Mutations in a nanobody against an ADP-ribosyltransferase exoenzyme

The target is an ADP-ribosyltransferase exoenzyme from Pseudomonadota, possibly a single domain of it.

Target sequence: MNHHQAFKAHLDTLPHGVDILRVCKSYKTAEDDYAFELNGRLKAGLPLERFFSDLPHLKKLIGATPTDTITLFRMTSEAEFSVPLLQALEGTFTYQAFMSTTSDINELGKFIPLSGAPLILEIECPPGMAFAPIDFISGIKEGEYLLGCGTKFRMTSDPQALSVEQAKEYASGRSDLRLIKLKVVENPPYIEPDSLLQISV

Starting nanobody sequence: EVQLVESGGGVVQPGGSLRLSCAASGFTFSDYAMSWVRQAPGKGPEWVSRISGSGGTTYYADSVKGRFTISRDNSKNTLYLQMNSLRPEDTALYYCARWSPIFGLFSSSSQGTLVTVSS

Modelled complex:
């Protein structure tokens, strides 16, 4: 049993585990723009509306931590990440939305860029920092780890062009991408550290 | 393995119609929102339309609204795009893509299906 399936078994033991699994599926599959709309509202400080009753369950979903530092990746754009970049000039920043990431670096190059300058986030998640391994949904393996809304990061590099080696490894040979290194430095305030399931990745 | 295979493209006159198909395999098709994306010669990709996993909600780019209809048949793992009132500016390579919170629009293939609208 891989650790994503072990985490699902753990969620099955929790109070309201059925609701936690329901919202996890809605988020991961992006049904009716779920993840996009939820995260947009969180970033803009807008009323949650249809997400009001779901958000507590999504917060409870963020219930694991790695035993050793794991490296996670996300494809985004400089436009989407512009506010965090400005905040990072002051050392650290808090990302208001949930952040979907992957440990599977071979999938990044299949991204279809529609607009803006594309940007890879390379994220260190050390022991004690909370995430949710959620590859158990819908039978597809993407190496997906969800970081909770309100996670605090430190930017450890400026945006840099990929080297030929990085493009080969991260982006299927594409060299038109830039990369920023981040480290998770503080959990959101709703995380109870003693409640996190230790996961050996 | 995730596979998306497009078909139904061809050459058509302005004002004509085409129906594109996308056969999906390797994942639980009905769980995922799907999109059509097009890329005109010499241009970047342009999002065209999206449909929810159940098929209950659809979205369209302004440039195709009222002319194109996205649909899906979850029993056949197939996504469709009905294109009516075609114009020369609809000429493009059309791809289907799976929506992902990690990657945004994501396609396992660069094949696509070519639509050419000309006299």
């Amino acid at each position: 049993m891989n650790h994503h399936q072990a985490f699902k078994a753990h969620l099955d033991t929790l109070p309201h585990g059925v609701d936690i699994l329901r919202v996890c599926k809605s988020y991961k599959t992006a049904e009716d723009d779920y993840a996009f709309e939820l995260n947009g509202r969180l970033k803009a400080g807008l009323p949650l509306e249809r997400f009001f009753s779901d958000l507590p369950h999504l917060k409870k979903l963020i219930g694991a931590t790695p035993t050793d530092t794991i490296t996670l990746f996300r494809m985004t754009s400089e436009a989407e990440f512009s506010v965090p970049l400005l905040q990072a000039l002051e050392g650290t920043f808090t990302y208001q939305a949930f952040m979907s990431t992957t440990s599977d670096i071979n999938e990044l190059g299949k991204f279809i860029p529609l607009s803006g300058a594309p940007l890879i986030l390379e994220i260190e998640c050390p022991p004690g920092m909370a995430f949710a391994p959620i590859d158990f949904i819908s039978g597809i393996k993407e190496g997906e780890y969800l970081l909770g809304c309100g996670t605090k990061f430190r930017m450890t590099s400026d945006p840099q062009a990929l080297s030929v080696e990085q493009a080969k490894e991260y982006a299927s040979g594409r060299s038109d991408l830039r990369l920023i290194k981040l480290k998770v430095v503080e959990n959101p305030p709703y995380i109870e550290p003693d409640s996190l399931l230790q996961i050996s990745v | 393995e995730v596979q998306l295979v497009e078909s139904g493209g061809g050459v058509v006159q302005p004002g004509g119609s085409l129906r594109l198909s996308c056969a999906a395999s390797g994942f639980t098709f009905s769980d995922y929102a799907m999109s059509w994306v097009r890329q005109a010669p010499g241009k970047g990709p342009e999002w065209v339309s999206r449909i929810s996993g159940s098929g209950g909600t659809t979205y369209y780019a302004d440039s195709v609204k009222g002319r194109f209809t996205i649909s899906r048949d979850n029993s056949k793992n197939t996504l469709y795009l009905q294109m009516n009132s075609l114009r020369p500016e609809d000429t493009a390579l059309y791809y289907c893509a799976r929506w992902s919170p990690i990657f945004g629009l994501f396609s396992s293939s660069s094949q696509g299906t070519l639509v050419t609208v000309s006299s």

All structures and binding outcomes here are predicted by computation, and none is measured.

The first step mutates binder Thr28 to Lys, Ala33 to Arg and Pro101 to Ser. One would expect this variant to bind about as tightly as the starting design, which remains the running best. Arg33 gains a salt bridge with target Asp33, but Lys28 loses a hydrogen bond to target Ser138 and approaches the like-charged target Lys25. Ser101 trades contact with target Tyr27 and Ala35 for hydrogen bonds to target Ser100 and Glu144. The gains and losses may cancel.

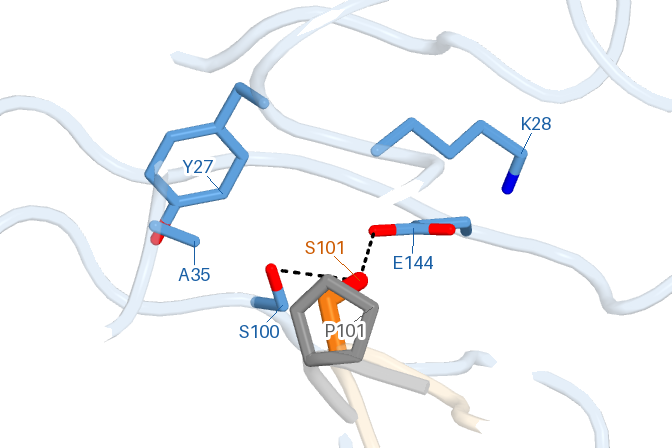
Binder Pro101 to Ser, with the old side chain gray, the new one orange, and target Tyr27, Ala35, Ser100 and Glu144 blue. The close-ups each come from a single predicted structure, whose polar contacts are dashed; the description keeps to bonds found in a majority of the models.

For binder Leu105 to Asp, predicted affinity is severely compromised. Leu105 lies against target Ile112 and Leu114 and shares a backbone hydrogen bond with the former. The variant cannot be placed reliably, perhaps because a charge is costly beside these nonpolar residues.

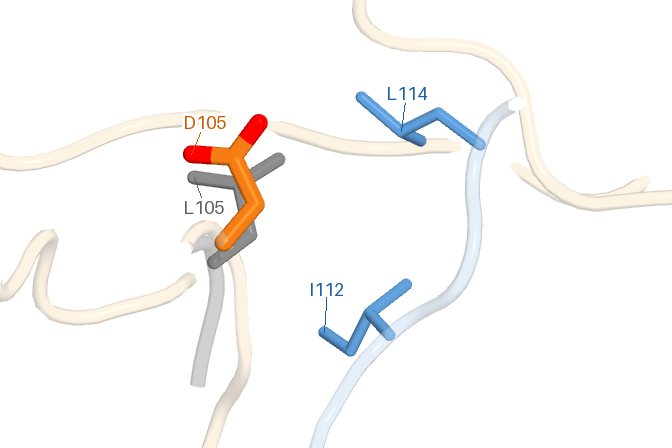
Binder Leu105 to Asp, overlaid on the earlier pose beside target Ile112 and Leu114.

The next step mutates binder Tyr32 to Phe, Pro101 to Met and Ser107 to Ala. Modelled with the target, this variant is seemingly a stronger binder, and it becomes the running best. Phe32 retains contact with target Thr29, Ser138 and Ile140. Met101 exchanges target Tyr27 for Phe36, and Ala107 adds contact with target Ile112. Better nonpolar packing may explain the gain, although no single mutation can be credited.

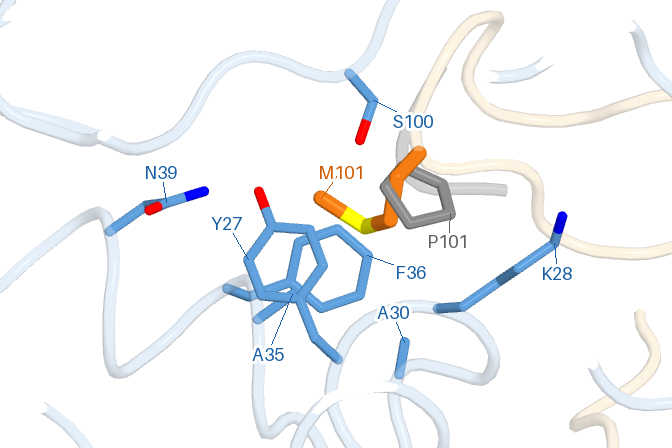
Binder Pro101 to Met, with target Tyr27, Ala35 and Phe36.

With binder Met101 to Pro, Leu105 to Arg and Ala107 to Ser, affinity is estimated to be lower than that of the running best. Pro101 loses target Ala35 and Phe36. Arg105 meets target Phe111 instead of Leu114, and positions 105 and 107 lose their backbone hydrogen bonds to target Ile112 and Lys110. Any of these losses could contribute.

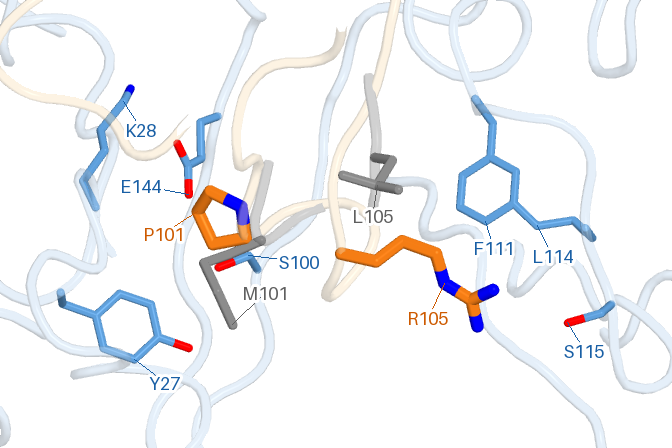
Binder Met101 to Pro and Leu105 to Arg, with target Lys28, Ser100, Phe111 and Leu114.

Binder Asp31 to Phe, Arg98 to Ser and Phe103 to Tyr come next. One would expect this variant to bind far more weakly than the running best, and no dependable complex emerges. The mutations remove the partners of two salt bridges, to target Lys25 and Glu142, and add a hydroxyl to a ring that lay against target Leu108 and Phe111. This step cannot separate their effects.

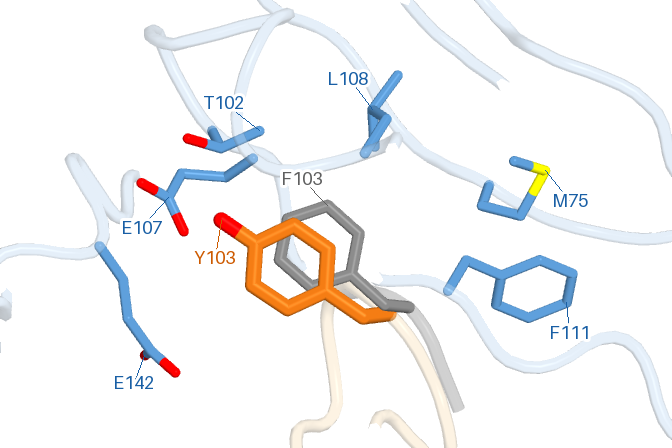
Binder Phe103 to Tyr, with target Thr102, Glu107, Leu108 and Phe111.

For binder Ile102 to Thr, predicted affinity is compromised. Isoleucine spans target Ser100, Thr101, Thr102, Glu142 and Glu144, mostly strand residues, and makes a backbone hydrogen bond with target Met75. Threonine keeps only target Thr101 and Thr102, suggesting that a smaller side chain fills this site less well.

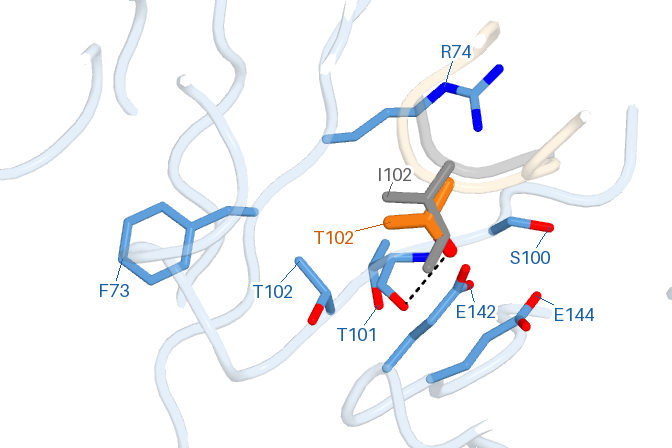
Binder Ile102 to Thr, with target Ser100, Thr101, Thr102, Glu142 and Glu144.

The variant combining binder Arg50 to Lys, Met101 to Tyr and Phe103 to Lys is, as modelled, seemingly a much weaker binder. Its position on the target is uncertain, so its contacts are unknown. In the running best, Arg50 pairs with target Asp33, while Met101 and Phe103 cover nonpolar groups. An altered salt bridge, extra bulk at 101 or a buried charge at 103 could each be responsible.

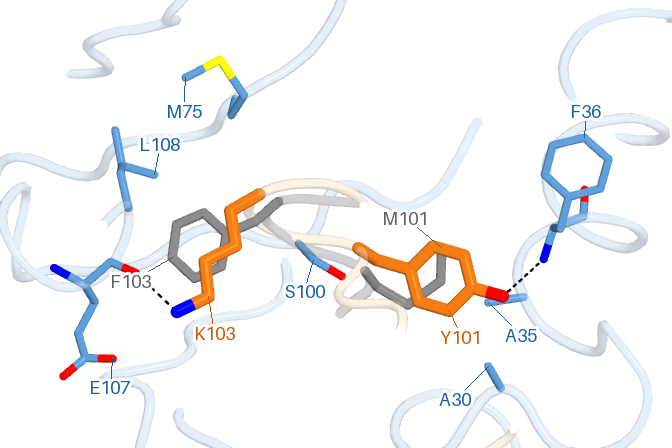
Binder Met101 to Tyr and Phe103 to Lys, with target Ala35, Phe36, Glu107 and Leu108.

With binder Leu105 to Asn, affinity is estimated to be higher than that of the running best, and the mutation is carried forward. Asn105 loses the backbone hydrogen bond and only grazes target Ile112 and Leu114. However, binder framework residues Val37, Pro45 and Trp47 gain contact with target Ile112, Pro113 and Leu114, respectively. Neutral asparagine may let this target loop settle against the framework without the cost of aspartate's charge.

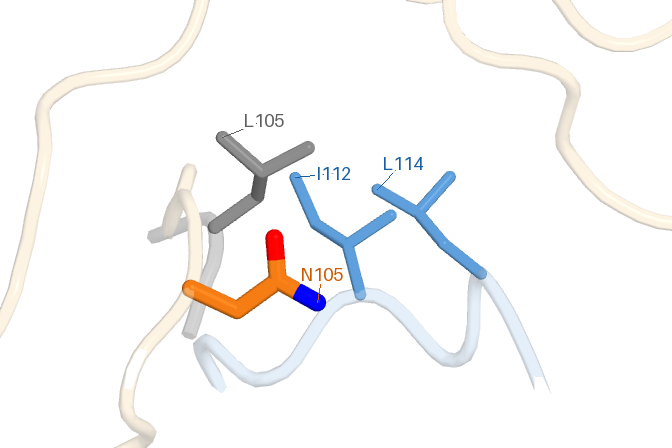
Binder Leu105 to Asn, with target Ile112 and Leu114.

The following step mutates binder Ile102 to Val. One would expect weaker binding than for the running best. Valine keeps the backbone hydrogen bond to target Arg74 and touches the same target residues, so its contacts do not explain the decline. As with threonine, lost volume may loosen the fit.

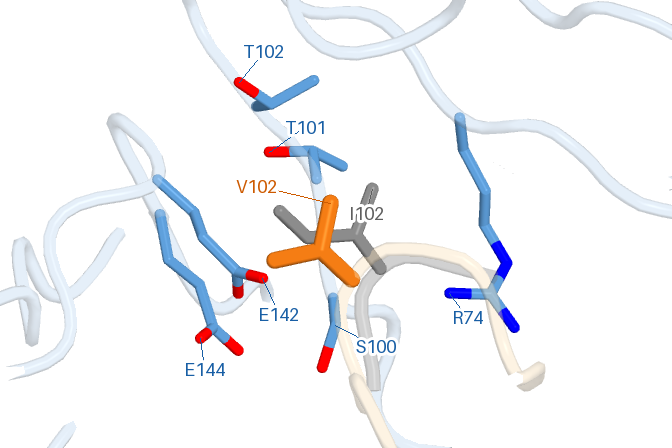
Binder Ile102 to Val, with target Arg74, Thr101, Thr102, Glu142 and Glu144.

For binder Met101 to Ala, predicted affinity is essentially unaltered, and the running best keeps methionine. Alanine gives up contact with target Tyr27, Lys28 and Ala35 but preserves the backbone hydrogen bond to target Arg74. The long side chain apparently contributes little in this design.

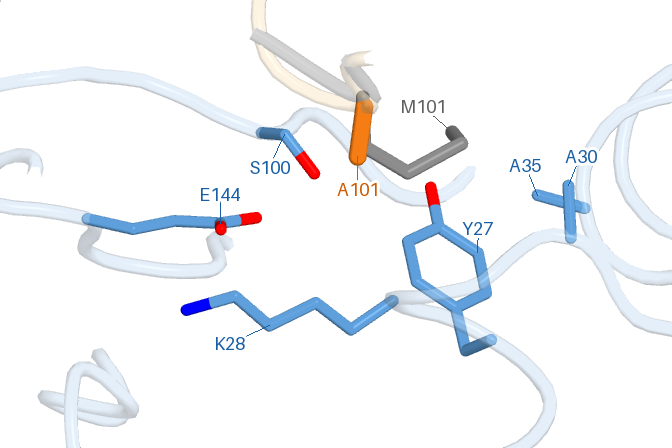
Binder Met101 to Ala, with target Tyr27, Lys28 and Ala35.

The binder Asp31 to Tyr variant, modelled in complex with the target, seemingly binds far more weakly. Tyrosine rests against target Lys25, Thr29 and Ser138, but forfeits aspartate's salt bridge to that lysine and hydrogen bond to that serine. Ring packing appears to be a poor substitute for these polar interactions.

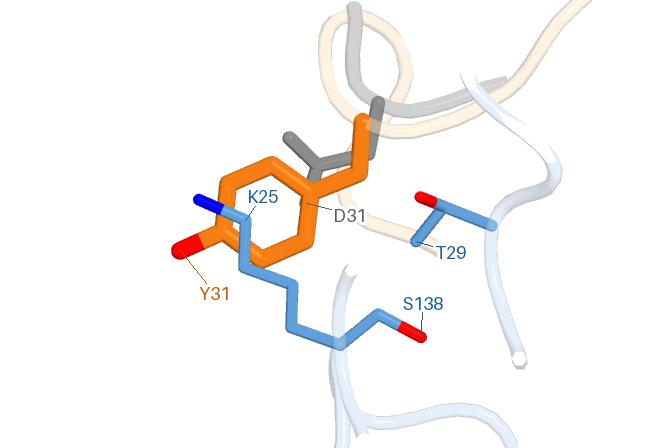
Binder Asp31 to Tyr, with target Lys25, Thr29 and Ser138.

With binder Arg98 to Asn, affinity is estimated to be far lower than that of the running best. Arginine lies along target Ile140 and forms a salt bridge with target Glu142. The variant has no convincing bound arrangement, plausibly because asparagine lacks both the reach and the charge.

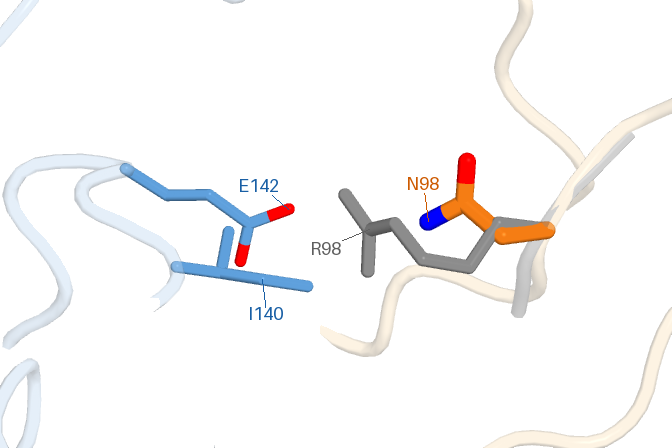
Binder Arg98 to Asn, with target Ile140 and Glu142.

Another step mutates binder Trp99 to Leu. One would expect this variant to bind much more tightly, and it becomes the running best. Tryptophan contacts target Ala30, whereas leucine reaches both Ala30 and the helical Phe36. Binder Met101 also regains target Phe36, although binder Trp47 loses target Leu114. The smaller, branched side chain probably fits this nonpolar patch more closely.

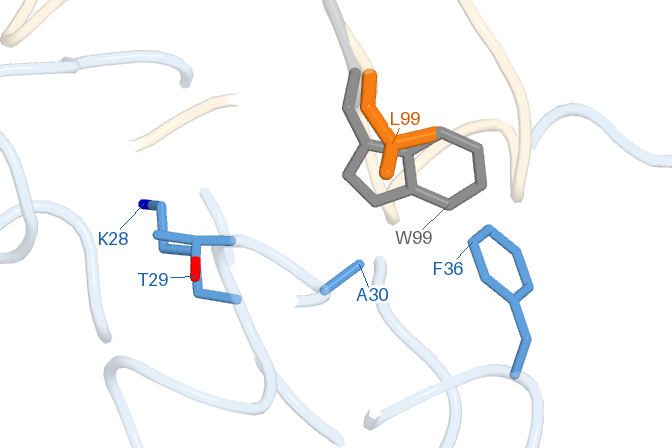
Binder Trp99 to Leu, with target Ala30 and Phe36.

For binder Gly104 to Leu, predicted affinity is compromised. Glycine makes only marginal contact with target Phe36 and Arg74, while leucine presses against target Arg74 and Glu80. The added contacts do not themselves explain the loss. Leucine may shield these charges from water, or the binder loop may need glycine's flexibility.

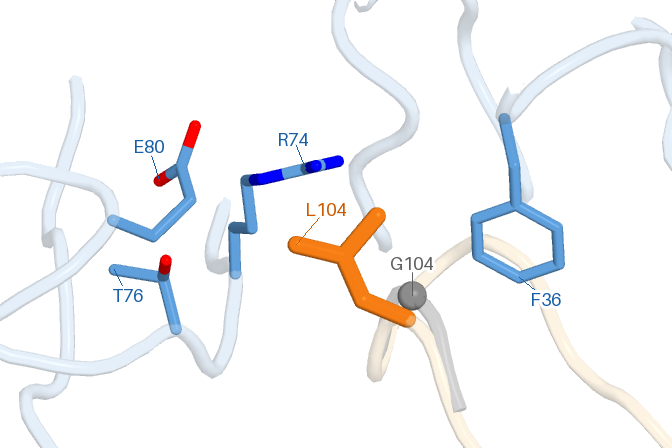
Binder Gly104 to Leu, with target Phe36, Arg74 and Glu80.

The binder Ser108 to Ile variant is, as modelled, seemingly a much weaker binder. Isoleucine keeps the backbone hydrogen bond with target Lys110 and adds contact with target Ile112. However, binder Pro45, Tyr95 and Ala107 lose contact with target Pro113, Ile112 and Lys110, respectively, suggesting that the added bulk wedges the target loop away.

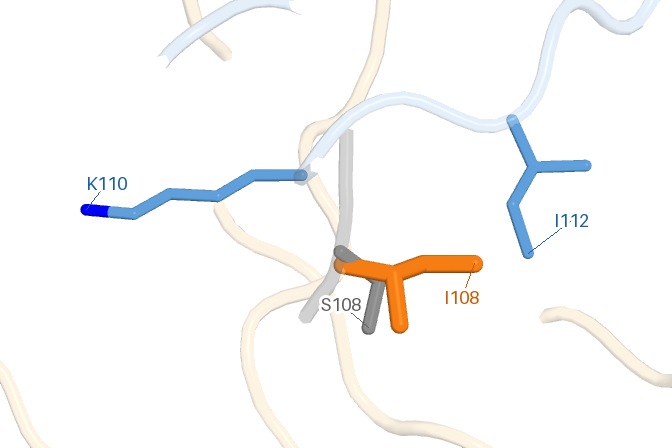
Binder Ser108 to Ile, with target Lys110 and Ile112.

The best design overall carries Tyr32 to Phe, Trp99 to Leu, Pro101 to Met, Leu105 to Asn and Ser107 to Ala. It is predicted to bind far better than the starting nanobody, with a confidently modelled interface.

Final sequence: EVQLVESGGGVVQPGGSLRLSCAASGFTFSDFAMSWVRQAPGKGPEWVSRISGSGGTTYYADSVKGRFTISRDNSKNTLYLQMNSLRPEDTALYYCARLSMIFGNFASSSQGTLVTVSS

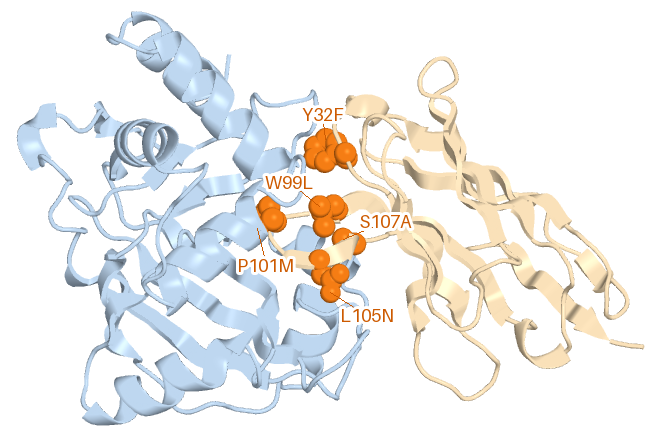
The final complex, with the target pale blue, the binder pale orange and side chains that differ from the start as orange spheres.

Against this target, the predictions favor charged anchors combined with closely fitted nonpolar side chains. Binder Asp31 and Arg98 pair with target Lys25 and Glu142, and the replacements tried for either sharply lower predicted affinity. Binder Arg50 pairs with target Asp33, and binder Phe103 lies against target Leu108 and Phe111, though neither is mutated alone. Leucine is favored over tryptophan at binder position 99, facing target Ala30 and Phe36, and isoleucine over smaller residues at 102. Position 101 is more tolerant, bonding to target Arg74 through its backbone. Beside the target loop from Lys110 to Leu114, the predictions favor modest, neutral side chains, as in binder Asn105, Ala107 and Ser108. They disfavor bulky side chains at 104 and 108, and a negative charge, or possibly any charge, at 105.